The target is a bacterial histidine phosphatase family protein.

Target sequence: MKRLILMRHAKSSWRDVSLSDFQRPLNKRGMRDAPEMGRRLHRRRLIPDRILSSSAERAWSTALLVAVETGFPVERIETRERLYLASGKTLLEAVQGTDEGCDTLLLVAHNPGITELSNRLGDARTDNLPTAAQHAIDLPVEHWREVATEMGKTLFLDWPKNDPGL

Starting nanobody, numbered sequentially along the chain rather than by an antibody scheme: QVQLQESGGGLVQAGGSLRLSCAGSGRTSSRFLTAWFRQAPGKEREFVSSIFIEDNVPVYRDSVKGRFTIARDNAANAVYLQMNSLKPEDTAVYYCAATRGGSSRFYWGQGTQVTVSS

The predicted pose of the binder on its target:
Amino acid sequence: MKRLILMRHAKSSWRDVSLSDFQRPLNKRGMRDAPEMGRRLHRRRLIPDRILSSSAERAWSTALLVAVETGFPVERIETRERLYLASGKTLLEAVQGTDEGCDTLLLVAHNPGITELSNRLGDARTDNLPTAAQHAIDLPVEHWREVATEMGKTLFLDWPKNDPGL
Amino acid sequence: QVQLQESGGGLVQAGGSLRLSCAGSGRTSSRFLTAWFRQAPGKEREFVSSIFIEDNVPVYRDSVKGRFTIARDNAANAVYLQMNSLKPEDTAVYYCAATRGGSSRFYWGQGTQVTVSS
């Protein structure tokens, strides 16, 4: 049994027009929402063994803030440039390539790819994962390379405005 | 290359205060994340506080909120950590660290010892 937490990065800023899309930081709401979503993971006792993130500023910053609140060592966050605006297929390949010593993976990335993968792996579906949304999925596999579409069972689907009663 | 030097550590009684400084070398670091970590004997290094590039918004570990304050001085190329109401459990080596956004590599200082006695 492997556990995957798919997370869309928190809300970002367009204030500084001199920055590229890759460089856009979190905005004020994103800086509030990402730690809150990390605290919710902590209250659920869902501490990831690995955190994999797009290297875009907004994704990496989201991963950092979640790591702080879950106690995950921030220096162990892994970033990959190929996850920047990656398709659901590319995200699935990253999941399938996860080290076998990992039982719980947090993947932080972008729409539309993260929503596509979310809908293909879990049994909960949504037209759009909002910023900072988390979809936790149990996968009935022994090895990450065995992960395939439509096999997962949704533990929860959560987002900042949702009130899960934690 | 980012070169970081911590200062301001020392021995202080519980309830006391210390101010740590992290001097960077040779660059304006407005696009870098600058953070403080600490490591107590026999424990893993843990995050304490950071300040983000865009909004200078501080982030704190829950156990230090309300007691520690992080601030950035871009003109001086320095980040400060004001530590008030210190407790024995705050005893650790404190490290300054920096990274460019989107990078998993941190540039670390050598650390400064903070010891809080009963």

All structures and binding effects here are model predictions, and experiments might show something different.

Should we expect Thr99Val, in the binder's CDR3 loop, to boost binding? The starting design has no reliable pose, so Thr99 has no contacts to assign. Yes, a large boost is predicted, and this variant becomes the current lead. Val99 rests against the target's Trp60. Valine has threonine's branched shape with a methyl in place of the hydroxyl, which probably suits the greasy indole ring better.

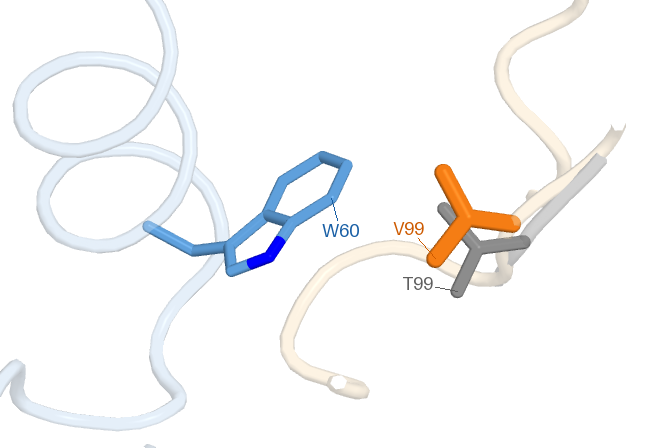
Thr99Val beside the target's Trp60, with the old side chain in gray, the new one in orange and target residues in blue. Here and below, any dashes link polar atoms that lie close in one sampled model; the discussion ignores those that don't recur across predictions.

What does Phe106Leu mean for binding, given that this CDR3 phenylalanine lies against the target's Val74 and Glu75? Predicted binding is greatly reduced from that of the current lead. The variant finds no dependable pose. Leucine is still hydrophobic, but it may be too small to replace a broad, flat ring.

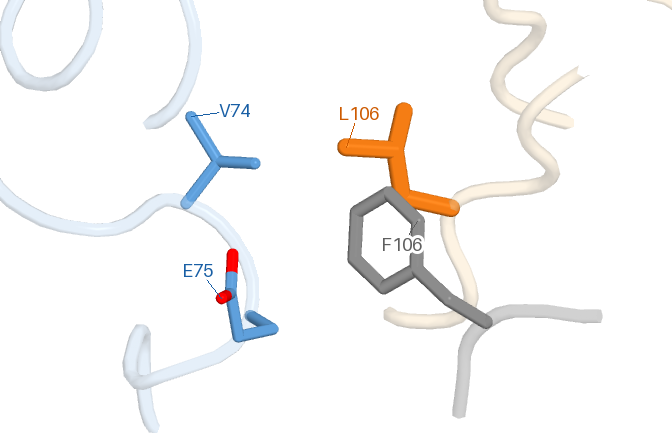
Phe106Leu with the target's Val74 and Glu75.

Does the binder do better with Gly102Gln, at a CDR3 position whose backbone hydrogen-bonds to Thr79 on a target strand? No, it is predicted to do far worse. Its placement on the target becomes uncertain. Glycine permits tight turns and close approaches, and a side chain could prevent either.

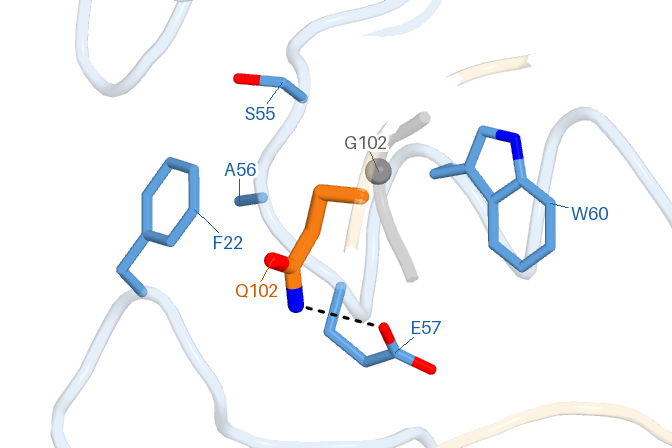
Gly102Gln near the target's Phe22, Ser55, Ala56, Glu57 and Trp60.

Would Phe106His, which puts a different ring where phenylalanine meets the target's Val74 and Glu75, impair recognition? Yes, the prediction is for severe impairment. No convincing complex emerges. Histidine is smaller and more polar than phenylalanine, so together with the leucine result this suggests that the site needs ample nonpolar surface.

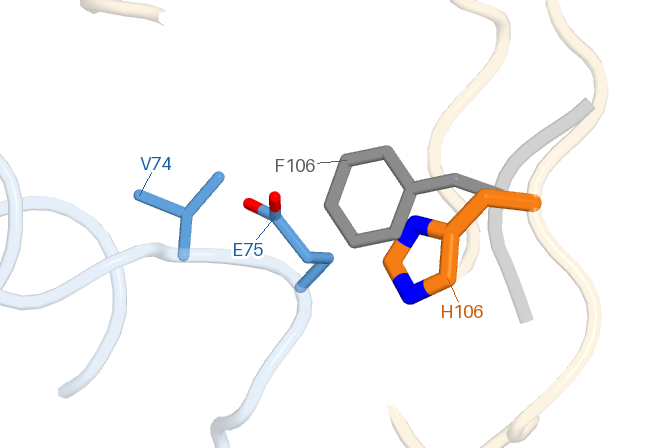
Phe106His, laid onto the earlier design's pose, with the target's Val74 and Glu75.

Is Ser104Asp likely to strengthen binding, when this CDR3 serine only brushes the target's Glu75, Ile77 and Thr79? No, expect a steep decline. The binder no longer settles into a clear position. Aspartate adds bulk and a negative charge near the target's acidic Glu75, and either could be unwelcome.

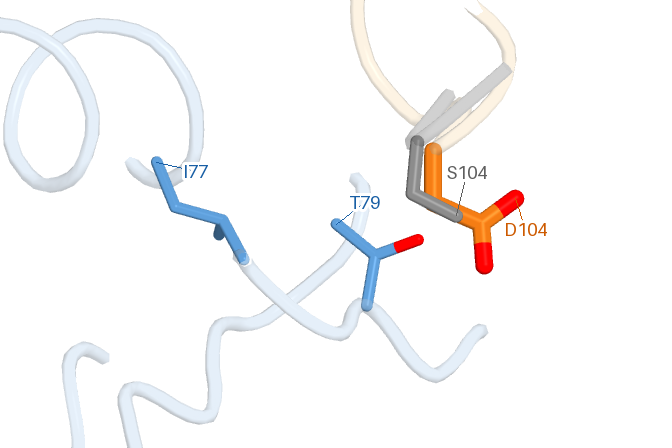
Ser104Asp with the target's Ile77 and Thr79.

What follows from making Glu54Asp and Gly102Asn together? In CDR2, Glu54 forms a salt bridge with the target's Arg15 and touches Pro25, while the backbone of Gly102 bonds to Thr79. Modelled binding is much reduced, with no trustworthy pose. The shorter acid may fall short of Arg15, and asparagine may disturb the loop as glutamine seemed to, but this step cannot separate the effects.

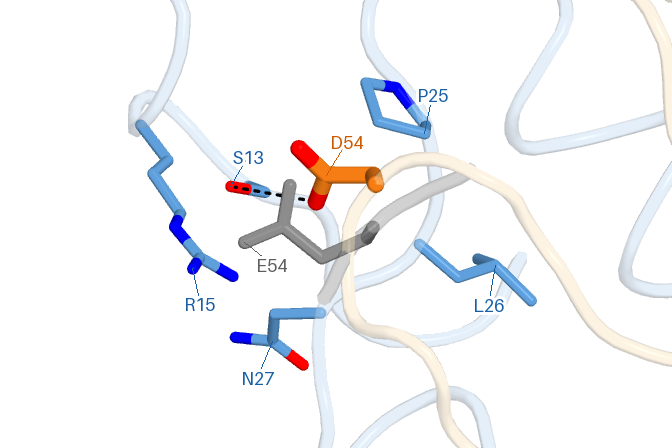
Glu54Asp near the target's Ser13, Arg15, Pro25, Leu26 and Asn27.

Does the binder hold the target better with Arg100Lys, where the CDR3 arginine just grazes the target's Trp60? No, predicted binding is about the same, and the current lead stays. Lys100 makes the same glancing contact. The substitution keeps a long, positive side chain at a position that appears to contribute little directly.

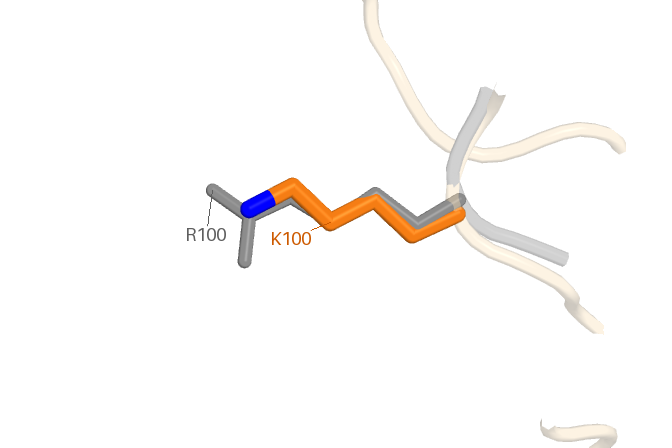
Arg100Lys, with no target residue close enough to be drawn.

Would Arg100Asp combined with Gly101Leu harm recognition? Both CDR3 residues make only faint contact, Arg100 with the target's Trp60 and Gly101 with Glu57 and Trp60. Yes, recognition is predicted to suffer badly, and the pose becomes unreliable. The pair reverses a charge near the acidic Glu57 and adds bulk to a flexible loop, so this step alone cannot assign the blame.

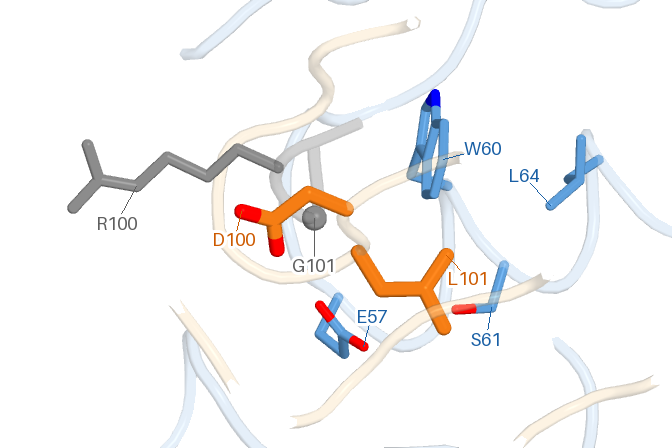
Arg100Asp and Gly101Leu with the target's Glu57, Trp60, Ser61 and Leu64.

Should we expect a gain from Phe52Leu, in CDR2, where the ring nestles among the target's helical residues Met31, Ser61, Leu64 and Leu65? No, a sharp decline is expected. The variant lacks a well-defined binding position. Leucine probably cannot span this mostly hydrophobic patch as phenylalanine does.

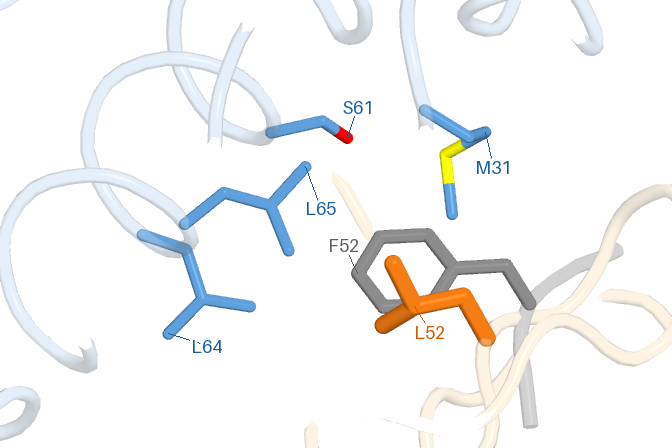
Phe52Leu with the target's Met31, Ser61, Leu64 and Leu65.

How does Arg31Lys affect binding, given that this CDR1 arginine forms a salt bridge with the target's Glu57? Computed binding is far weaker. Although the charge is preserved, no credible pose remains. Arginine reaches farther and can offer a carboxylate paired hydrogen bonds, so the geometry of the bridge may matter as well as its charge.

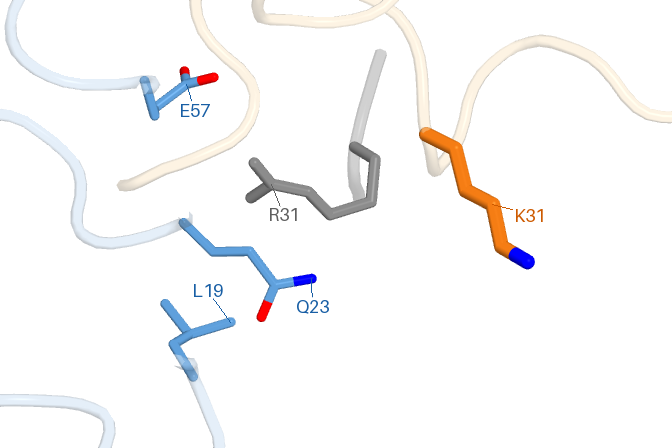
Arg31Lys with the target's Leu19, Gln23 and Glu57.

Does the binder fare better with Phe106Trp, again replacing the ring that lies on the target's Val74 and Glu75? Yes, it is predicted to bind far better, and it becomes the current lead, carrying Val99 and Trp106. Tryptophan keeps the same partners, while the binder's Phe47 gains contact with the target's Val74 and its Val59 with Val68. The larger ring probably seats this side of the binder more fully, which fits the losses with the smaller leucine and histidine.

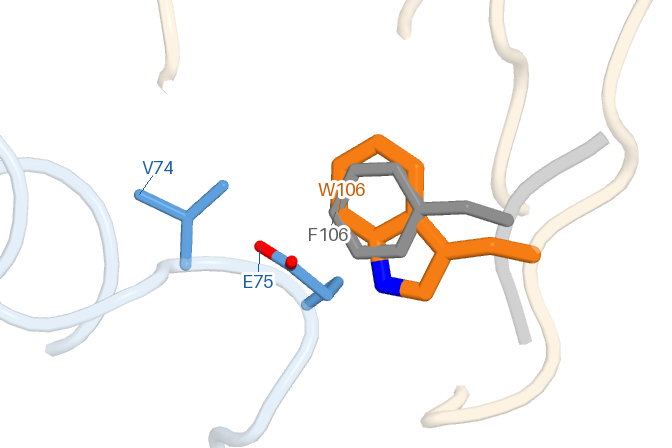
Phe106Trp with the target's Val74 and Glu75.

Would Val99Leu, which enlarges the binder residue resting on the target's Trp60, weaken recognition? Yes, it is predicted to fall far below the current lead. The complex loses its defined arrangement. Since threonine and leucine both do poorly here, the position seems to need a side chain that is both nonpolar and compact.

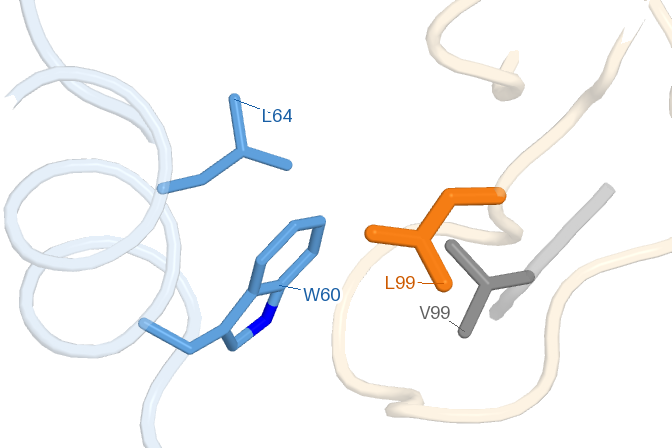
Val99Leu with the target's Trp60 and Leu64.

Can we expect a boost from Asp55Asn together with Gly101Leu? Asp55, in CDR2, has a salt bridge to the target's Arg15, and Gly101 lightly touches Glu57 and Trp60. Yes, a boost is predicted, and both substitutions join Val99 and Trp106 in the current lead. Asn55 has no lasting target contact, whereas Leu101 sits firmly against Glu57 and Trp60. The binder's Leu33 also gains contact with the target's Leu64, and its Glu54 comes near the similarly charged Asp16.

The added packing may outweigh the lost bridge, though neither substitution is tested alone. Leu101 can evidently be accommodated, which casts suspicion on Arg100Asp in the earlier pair, but that design also lacked Trp106 and Asn55.

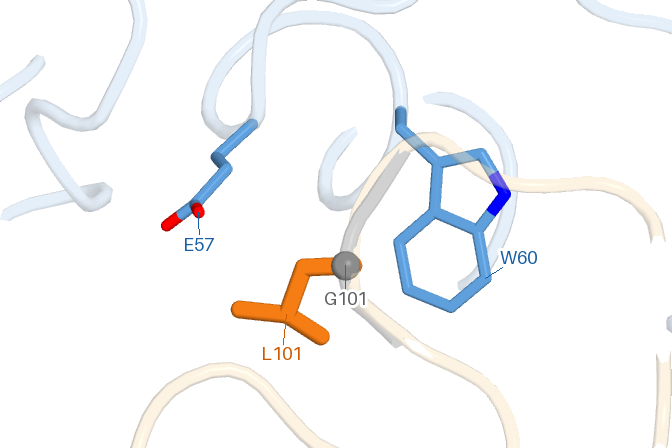
Gly101Leu with the target's Glu57 and Trp60.

What is the consequence of Leu33Asp with Ser103Gly? Leu33, in CDR1, leans on the target's Trp60 and Leu64, and the backbone of Ser103, in CDR3, hydrogen-bonds to Trp60. Predicted binding drops far below that of the current lead. Asp33 hydrogen-bonds to Trp60 but sits near the negative Glu57, while Gly103 merely skims Trp60 and Thr79. The binder's Arg31 loses its salt bridge, and Leu101 loses its hold on Trp60.

The binder's Glu54 leaves Asp16 to touch Pro25 and Glu57, and Asn55 also meets Pro25, without making up the loss. An acid on a hydrophobic patch is a plausible cause, but a looser CDR3 could contribute too.

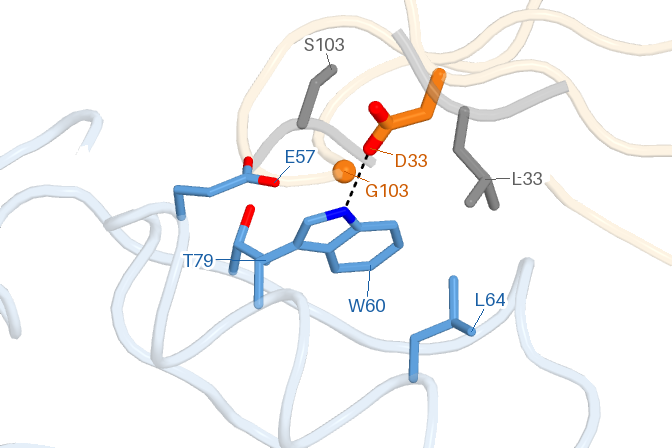
Leu33Asp and Ser103Gly with the target's Glu57, Trp60, Leu64 and Thr79.

Is binding better with Ser104Thr, where the serine now makes only slight contact with the target's Ile77 and Thr79? No, it is modelled as far worse. Thr104 presses against the target's Glu78, while the binder's Phe37 loses contact with Glu75 and its Glu54 moves away from Asp16. These shifts do not fully explain so large a drop. Since aspartate also does poorly here, there may be little room for anything bigger than serine.

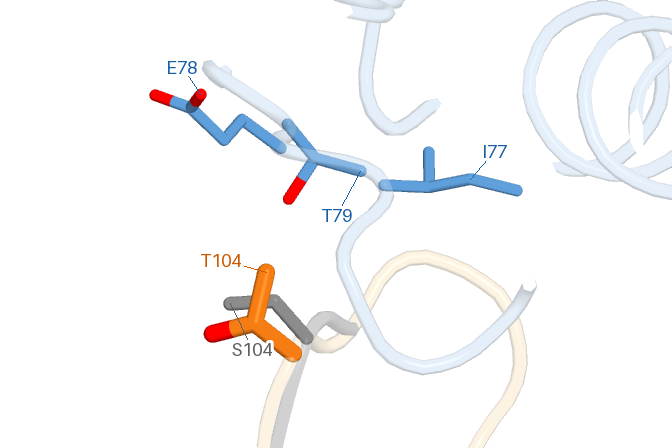
Ser104Thr with the target's Ile77, Glu78 and Thr79.

Would Arg31Lys impair recognition in the current lead, which now has Trp106, Asn55 and Leu101 and still pairs Arg31 with the target's Glu57? Yes, severe impairment is again predicted. A pose survives this time, but Lys31 makes no stable contact with the target, and the binder's Ser103 loses its backbone bond to Trp60. The binder's Glu54 shifts from Asp16 to Leu19. Similar losses in both backgrounds support the idea that this bridge needs arginine's reach and shape.

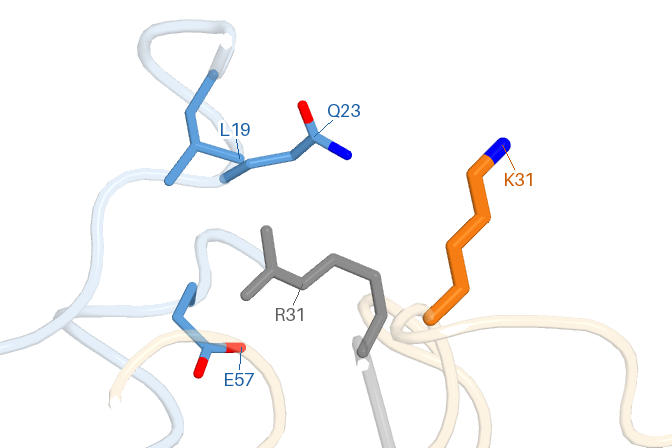
Arg31Lys with the target's Leu19, Gln23 and Glu57.

The best design overall carries Asp55Asn, Thr99Val, Gly101Leu and Phe106Trp. It is predicted to bind far better than the starting nanobody, with a confidently modelled interface.

Its sequence is: QVQLQESGGGLVQAGGSLRLSCAGSGRTSSRFLTAWFRQAPGKEREFVSSIFIENNVPVYRDSVKGRFTIARDNAANAVYLQMNSLKPEDTAVYYCAAVRLGSSRWYWGQGTQVTVSS

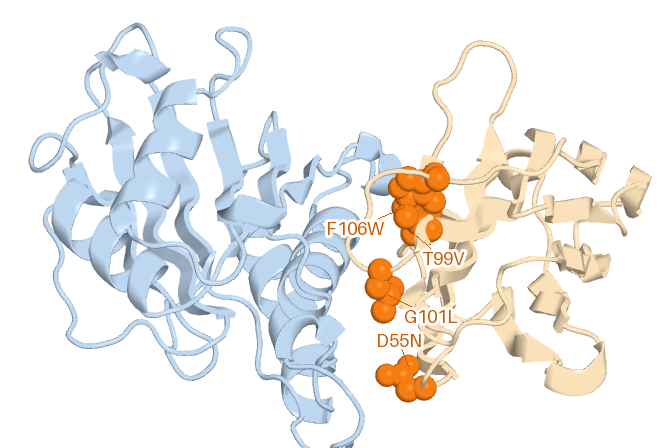
The whole final complex, with the target in pale blue, the binder in pale orange and the side chains that differ from the start as orange spheres.

The predictions favor a binder that covers the target's helices with well-fitted hydrophobic side chains. The target's Trp60 is central, met by the binder's Leu33, Leu101 and a compact valine at position 99. The binder's Phe52 covers Met31, Ser61 and Leu64, with Val57 and Val59 extending the contact over Met31, Leu65 and Val68. The target's Val74 and Glu75 favor a large aromatic at binder position 106, tryptophan being the best tried, with the framework residues Phe37, Phe47 and Trp108 alongside.

Among polar contacts, the predictions favor arginine at binder position 31 for the salt bridge to Glu57, and a CDR3 that keeps Gly102 and Ser103 placed for backbone hydrogen bonds to Thr79 and Trp60. The framework's Arg45 also pairs with the target's Glu75. Binder position 100 accepts lysine or arginine, and the bridge from Asp55 can be given up, at least alongside Leu101.

The predictions disfavor smaller side chains at binder positions 52 and 106, anything larger than valine at 99, and the larger replacements tried for Gly102 and Ser104. Every variant that introduces an aspartate near the target's Glu57 or Glu75 also fares poorly, though some carry another substitution. Like charges remain close between the binder's Glu54, Asp62 and Lys65 and the target's Asp16, Glu69 and Arg39 respectively, and whether relieving them would help is unknown.